Client: The target is ribosomal protein L5 from Lactococcus: MIKIPINATKLLGSKVTVDKTIEPVAKTSTESGYTKYRATSPLQPQGFELRVPNGKGAKPTRRQEVVLTDVTVAYVRNRTPKGKYSQEYVVYAEALKLA

The starting nanobody, numbered sequentially, is: EVQLVESGGGLVQPGGSLTLSCAASGFSVSTNNMAWYRQAPGKKRELVAGILLGDVPIYDDSVKGRFTISRDNAKNSVYLQMNSLRAEDTAVYYCARTRLYGSGSGDNVWGQGTLVTVSS

Modelled complex:
């Protein structure tokens, strides 16, 4: 999976709100562990999943404005057990701070 | 009414080039994530290239280095420049307005498609 750096303000706008924490994901042999958040932003008002490495940020409360460090995007193609593909642009940040 | 109209498809020889165009109406390409997909006979519709806000292009590995996605905000249009075409690039190509993962309602807006045939 290739993560591509992107200008956070141009993709998301000036503010990102974490609406809630979804779940932590444990590390695997091929990928570091991360926590999934549901977030919204001025340019993505429909919402998106935000992935941040475990231990790399403050713990936002519900509906908390945050500042993201080193935003990247990856296109993820997942094969299901039935051989179907799921295609998704997923947002990552290296760290998360409370605004 | 939200609408996407693709054009520029046709018959081309292997190694040739084509430019696909996608004219948008009812919304602005400058404030949306846009993509090109393709569907070959008997296959699922798959991503070819995307251009997200922030003007970062993202390509499927099969087209990287040969295809270029771009947009022209003044013409409210998105383009796909296709070079070094191969037989496996034969498909119906669709323009789409797309969203980031986790939006909850995730439906793309699709055009009607334009056929590209790469054949000797």
């Amino acid at each position: 999976m290739i993560k591509i750096p992107i200008n956070a303000t141009k993709l998301l706008g000036s503010k990102v709100t974490v609406d809630k924490t979804i779940e932590p994901v444990a590390k695997t042999s091929t990928e570091s562990g991360y926590t999934k958040y549901r977030a919204t932003s001025p340019l993505q008002p429909q919402g998106f999943e935000l992935r941040v490495p475990n231990g790399k940020g403050a713990k936002p409360t519900r509906r908390q404005e945050v500042v993201l460090t080193d935003v990247t995007v990856a296109y993820v193609r997942n094969r299901t057990p039935k051989g179907k593909y799921s295609q998704e642009y997923v947002v990552y940040a290296e760290a998360l701070k409370l605004a | 009414e939200v609408q996407l109209v693709e054009s520029g498809g046709g018959l081309v020889q292997p190694g040739g080039s084509l430019t696909l165009s996608c004219a948008a109406s009812g919304f602005s390409v400058s404030t949306n994530n846009m993509a090109w997909y393709r569907q070959a006979p008997g296959k699922k519709r798959e991503l070819v290239a995307g251009i997200l806000l922030g003007d970062v292009p993202i390509y499927d590995d099969s087209v990287k280095g040969r295809f270029t996605i771009s947009r022209d905000n003044a013409k409210n249009s998105v383009y796909l420049q296709m070079n070094s075409l191969r037989a496996e690039d034969t498909a119906v190509y669709y323009c789409a307005r797309t969203r980031l993962y986790g939006s909850g309602s995730g439906d793309n807006v699709w055009g009607q498609g334009t056929l590209v045939t790469v054949s000797s």

Consultant: All the structures and binding outcomes we discuss are computed, not measured.

Client: The first step is I58L, in the binder's CDR2. Ile58 rests against target Ile4 and Tyr89. What happens?

Consultant: The variant is predicted to bind worse, with no reliable placement on the target. Leucine is similarly hydrophobic but branches differently, so shape may matter here. The starting design remains the template, the best so far, on which each step builds.

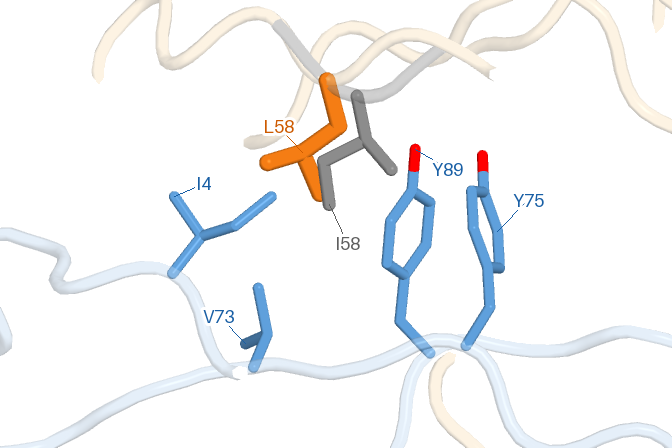
I58L is shown with the old side chain gray, the new one orange, and target Ile4, Val73, Tyr75 and Tyr89 blue. These views use one predicted model apiece and draw its polar contacts as dashes; a bond that most other predictions lack is treated as absent in the text.

Client: What about S103W in CDR3, where serine touches target Gln46?

Consultant: Predicted binding is far worse, and the template stays. The modelled complex is too uncertain to read, though the bulky indole ring may be hard to accommodate in this version of the binder.

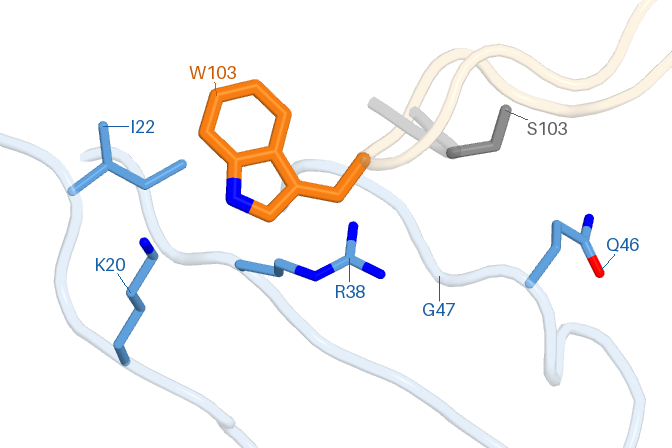
S103W is laid onto the earlier pose, near target Arg38, Gln46 and Gly47.

Client: Binder Leu52, in CDR2, contacts target Ile6, Val73 and Tyr89. How does L52I fare?

Consultant: It is predicted to bind far worse and is dropped. No dependable arrangement emerges. Isoleucine branches closer to the backbone, which may fit this hydrophobic patch less comfortably.

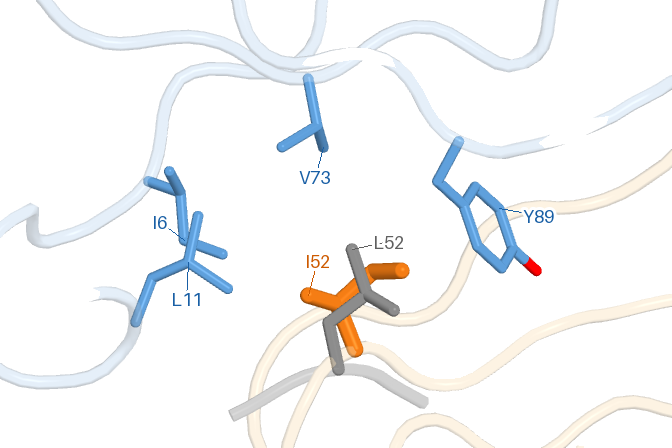
L52I appears among target Ile6, Leu11, Val73 and Tyr89.

Client: Its neighbour Leu53 lies against target Leu11 and Leu43. What does L53P do?

Consultant: That variant is predicted to bind worse, so leucine stays. Proline keeps the contact with target Leu11 but loses Leu43, probably because its compact ring cannot span both hydrophobic side chains.

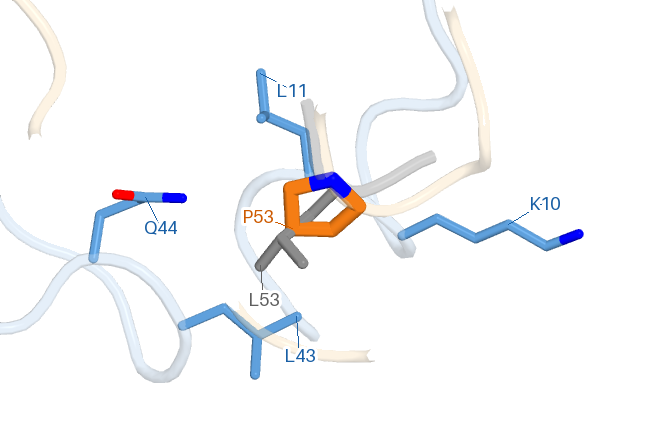
L53P is drawn with target Lys10, Leu11, Leu43 and Gln44.

Client: In CDR3, Leu100 nestles against target Gln44, Phe48 and Val91. And L100F?

Consultant: The prediction is worse binding, leaving the template unchanged. Its contacts cannot be assigned with confidence, but a rigid aromatic ring may be too broad for the space leucine fills.

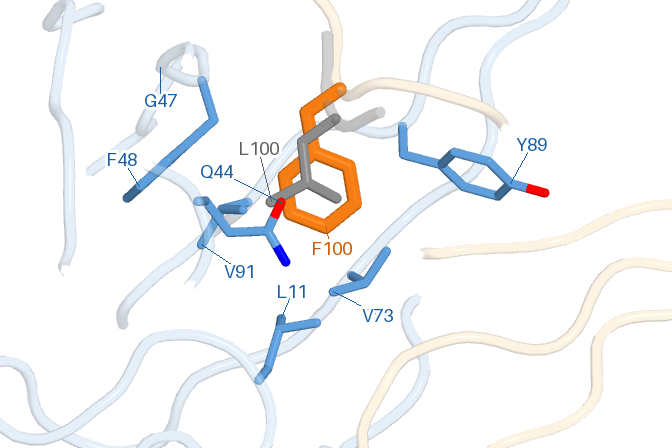
L100F is shown near target Leu11, Gln44, Phe48 and Val91.

Client: What about S103D, again replacing the serine beside target Gln46?

Consultant: It is predicted to bind far worse and is set aside. There is no trustworthy structure to explain why. Target Arg38 is nearby, but an opposite charge in the vicinity does not guarantee a useful salt bridge.

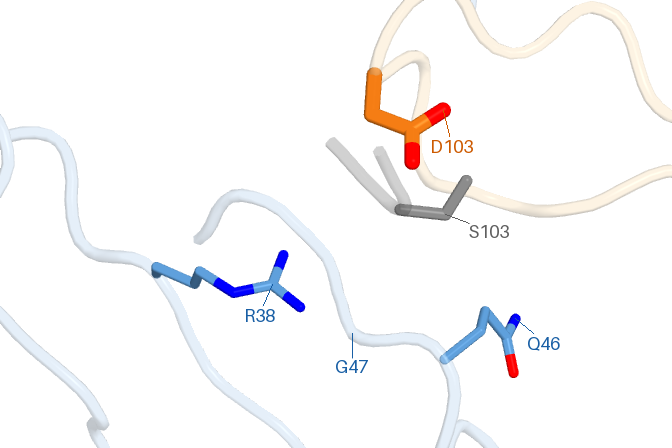
S103D is overlaid on the earlier pose, with target Arg38, Gln46 and Gly47.

Client: The next step combines I58N and S103W. The isoleucine touches target Ile4 and Tyr89, and the serine touches target Gln46.

Consultant: Together they are predicted to bind better, and both enter the template. Binder Asn58 keeps isoleucine's partners and adds a hydrogen bond to target Tyr89. Binder Trp103 spreads across target Lys36, Tyr37, Arg38 and Glu49. Meanwhile, binder Leu52 loses target Ile6, and the backbone of binder Gly102 loses its hydrogen bond to target Arg38.

S103W alone is unfavourable, so Asn58 matters when tryptophan is present. Perhaps its hydrogen bond settles the binder where the ring can find a surface. Without I58N alone, we cannot tell what tryptophan adds.

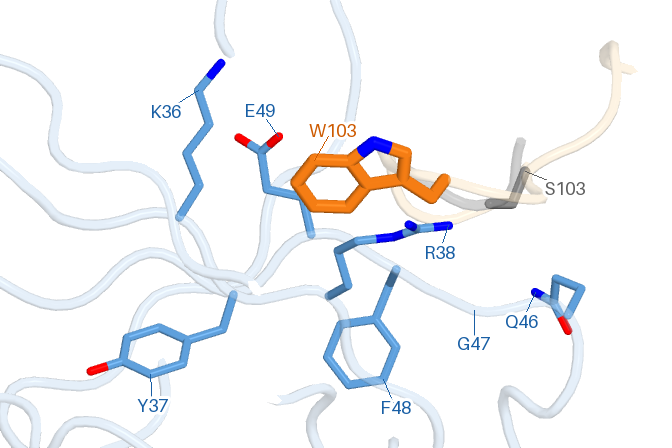
S103W appears with target Lys36, Tyr37, Arg38, Gln46 and Glu49.

Client: How does L52I do on this template, where Leu52 contacts target Val73 and Tyr89?

Consultant: It is predicted to bind worse, so Leu52 is retained. Isoleucine keeps both partners and reaches target Ile6, while binder Asp55 gains a salt bridge to target Lys10. These added contacts do not explain the decline.

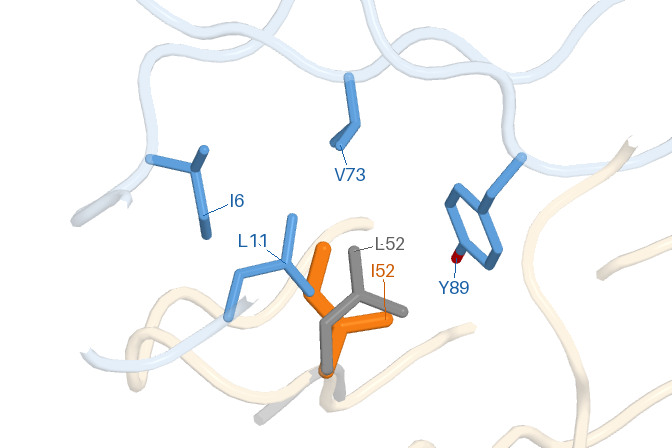
L52I is drawn beside target Ile6, Leu11, Val73 and Tyr89.

Client: Next come N33L and N58L. Asn33, in CDR1, grazes target Leu11 and Gln44. Binder Asn58 touches target Ile4 and hydrogen-bonds to target Tyr89.

Consultant: The pair is predicted to bind far worse, and neither is kept. No convincing complex results. Leucine's side chain cannot supply the hydrogen bond at position 58, a plausible cost, although N33L could also be responsible.

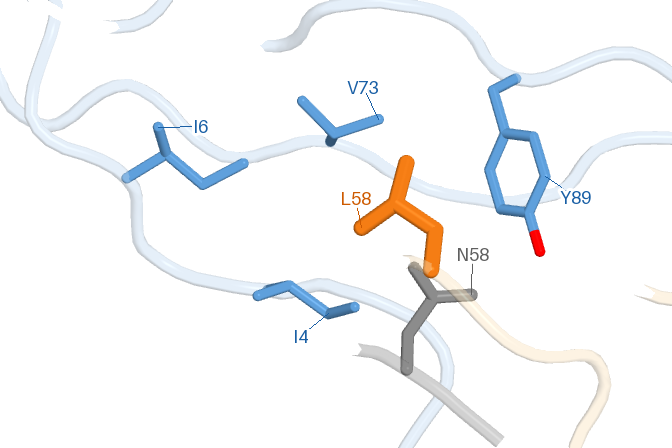
N58L is shown with target Ile4, Ile6, Val73 and Tyr89.

Client: Gly50 in CDR2 only brushes target Tyr89. What comes of G50V?

Consultant: Far worse predicted binding, so glycine stays. The binder's placement is uncertain. Glycine has no side chain, and adding one may take up room that the target's tyrosine needs.

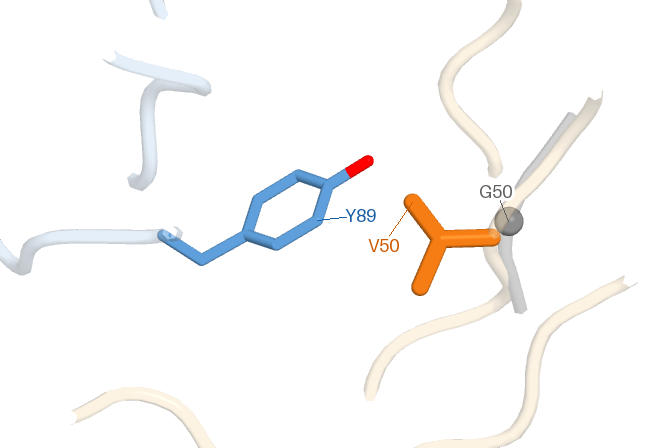
G50V appears next to target Tyr89.

Client: And R99Q? That CDR3 arginine leans on target Gln46.

Consultant: This variant is predicted to bind better and becomes the template. Glutamine makes only glancing contact with target Gln46 and Glu88, while binder Leu100 gains contact with target Leu11. The benefit may be indirect, with a shorter, neutral side chain letting the loop settle differently.

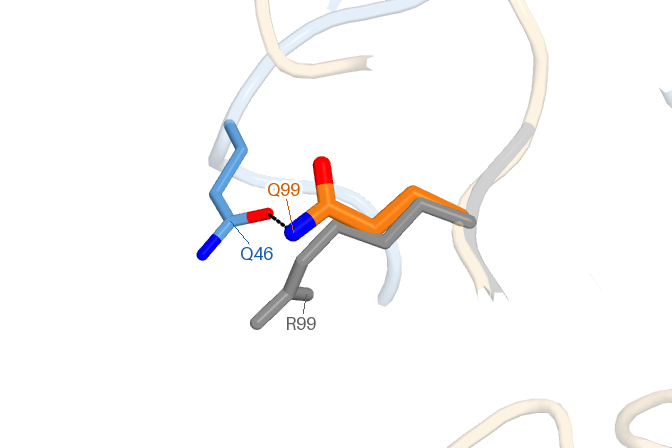
R99Q is drawn alongside target Gln46.

Client: What does L52W do to the CDR2 site against target Val73 and Tyr89?

Consultant: With tryptophan there, the design is predicted to bind far worse and is discarded. It has no well-defined fit, and the ring may simply be too large. Taken with the isoleucine results, this suggests a preference for leucine's particular shape.

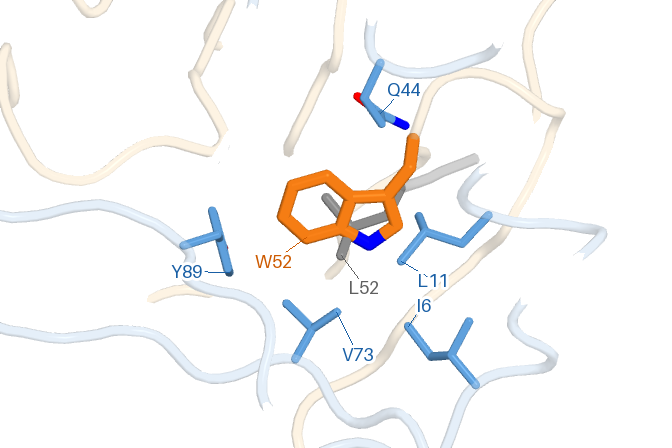
L52W is shown among target Ile6, Leu11, Gln44, Val73 and Tyr89.

Client: Now N58V with Y101T. Binder Asn58 has its contact with target Ile4 and hydrogen bond to target Tyr89. Tyr101, in CDR3, pairs backbone to backbone with target Glu49 and Tyr89, and lies against target Glu49, Asn78, Glu88 and Val90.

Consultant: That combination is predicted to bind far worse, and the template holds. No reliable contacts are available. Valine cannot make asparagine's side-chain hydrogen bond, and threonine covers less surface than tyrosine, so either could contribute.

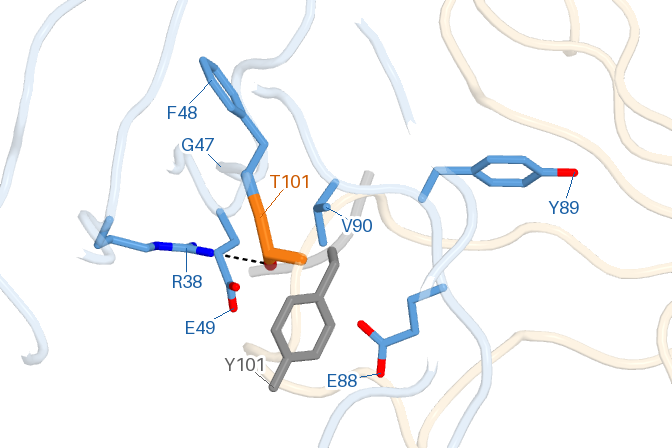
Y101T appears with target Glu49, Glu88, Tyr89 and Val90.

Client: What about N33R with L100E? Binder Asn33 skims target Leu11 and Gln44, while binder Leu100 sits against target Leu11, Gln44, Phe48 and Val91.

Consultant: Binding is predicted to be far worse, so neither carries forward. The modelled arrangement is doubtful. Burying glutamate's charge among mostly hydrophobic residues is probably costly, but its effect cannot be separated from arginine's.

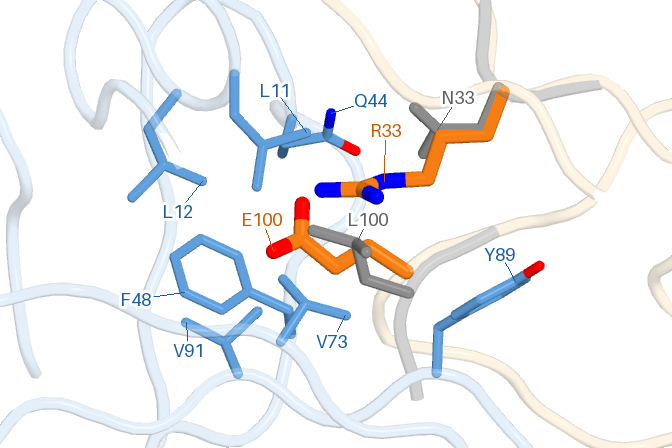
L100E and N33R are laid onto the earlier pose, near target Leu11, Gln44, Phe48 and Val91.

Client: G50Y returns to the CDR2 glycine that just reaches target Tyr89. How does it fare?

Consultant: It is predicted to bind far worse and is dropped, with no credible docking. Both valine and tyrosine are unfavourable here, consistent with there being little room for a side chain.

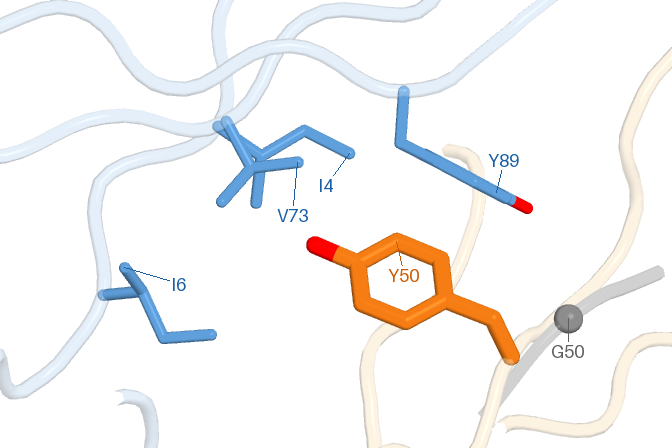
G50Y is drawn with target Ile4, Ile6, Val73 and Tyr89.

Client: And Y101K? The binder's tyrosine has backbone hydrogen bonds with target Glu49 and Tyr89, and touches target Glu49, Asn78, Glu88 and Val90.

Consultant: The lysine variant is predicted to bind better and takes over as the template. It preserves the backbone bonds and the contacts with target Glu49, Glu88 and Val90, loses Asn78, and forms a salt bridge with Glu88. That attraction may outweigh repulsion from nearby target Arg51.

The binder's framework may help too: Lys44 now meets target Tyr85, Arg45 makes a backbone hydrogen bond to target Gln87, and Asp60 recovers a salt bridge with target Arg77 that the starting design has. Binder Leu100 loses its contact with target Leu11.

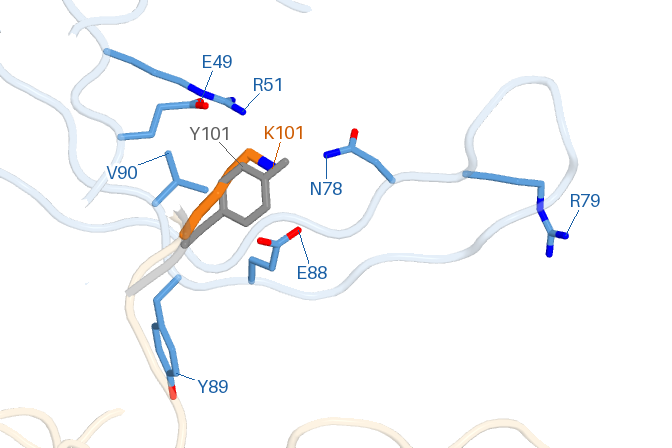
Y101K is shown with target Glu49, Arg51, Glu88, Tyr89 and Val90.

Client: Another step pairs N33L with G54Q. Binder Asn33 lightly touches target Leu11 and Gln44, and Gly54 in CDR2 grazes target Lys10.

Consultant: This design is predicted to bind far worse, so the template stands. Binder Leu33 reaches target Tyr89, and binder Gln54 meets target Asn7 and Lys10. Binder Leu52 and Leu100 also gain target Ile4 and Leu11, respectively. However, the framework contacts with target Tyr85 and Gln87 disappear, and binder Leu53 loses target Leu43. The pair may shift the binder away from more valuable interactions, though neither substitution can be singled out.

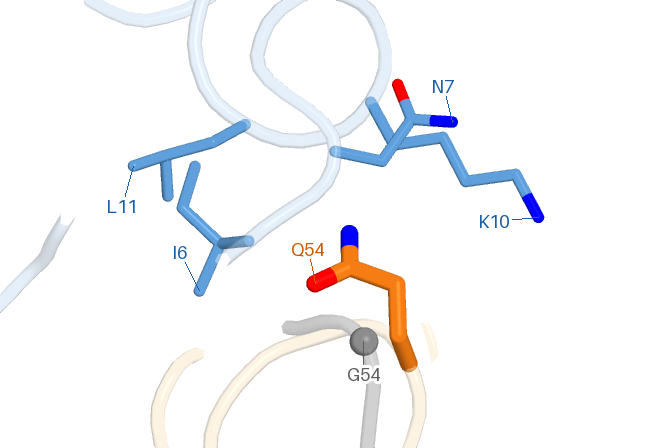
G54Q appears with the old binder laid onto the new pose, near target Ile6, Asn7, Lys10 and Leu11.

Client: Which design is best overall?

Consultant: The one carrying I58N, R99Q, Y101K and S103W. It is predicted to bind far better than the start, with a confidently modelled interface. Its sequence is: EVQLVESGGGLVQPGGSLTLSCAASGFSVSTNNMAWYRQAPGKKRELVAGILLGDVPNYDDSVKGRFTISRDNAKNSVYLQMNSLRAEDTAVYYCARTQLKGWGSGDNVWGQGTLVTVSS

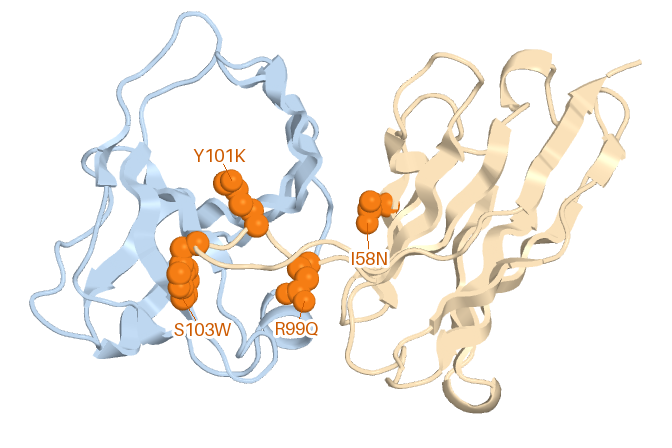
The whole final complex shows the target pale blue and the binder pale orange, with the side chains changed by I58N, R99Q, Y101K and S103W as orange spheres.

Client: So what does this target want from a binder?

Consultant: The predictions favour a close fit around target Tyr89, which binder Leu52, Asn58 and Thr98 all contact. Asparagine adds a hydrogen bond there, and binder Gly50 seems to leave necessary room. Aliphatic side chains suit the neighbouring surface: binder Leu53 against target Leu11 and Leu43, Val56 against target Ile6, and Leu100 against target Gln44, Phe48 and Val91.

Elsewhere in CDR3, they favour neutral, polar Gln99, which hydrogen-bonds to target Gln46 in the final model, and positive Lys101, which combines backbone pairing with a salt bridge to target Glu88. Binder Trp103 ends up across target Arg38, Ala39, Gly47 and Phe48, but is supported only alongside Asn58. In the framework, acidic Glu46 and Asp60 pair with target Arg77, while Lys44, Arg45 and Leu47 meet target Tyr85, Gln87 and Tyr75, respectively.

On the binder, the predictions argue against bulk at 50, isoleucine or tryptophan at 52, proline at 53, leucine at 58, phenylalanine at 100 and aspartate at 103. Substitutions at 33 and 54, valine at 58, glutamate at 100 and threonine at 101 appear only in unfavourable pairs, so the case against each is less certain.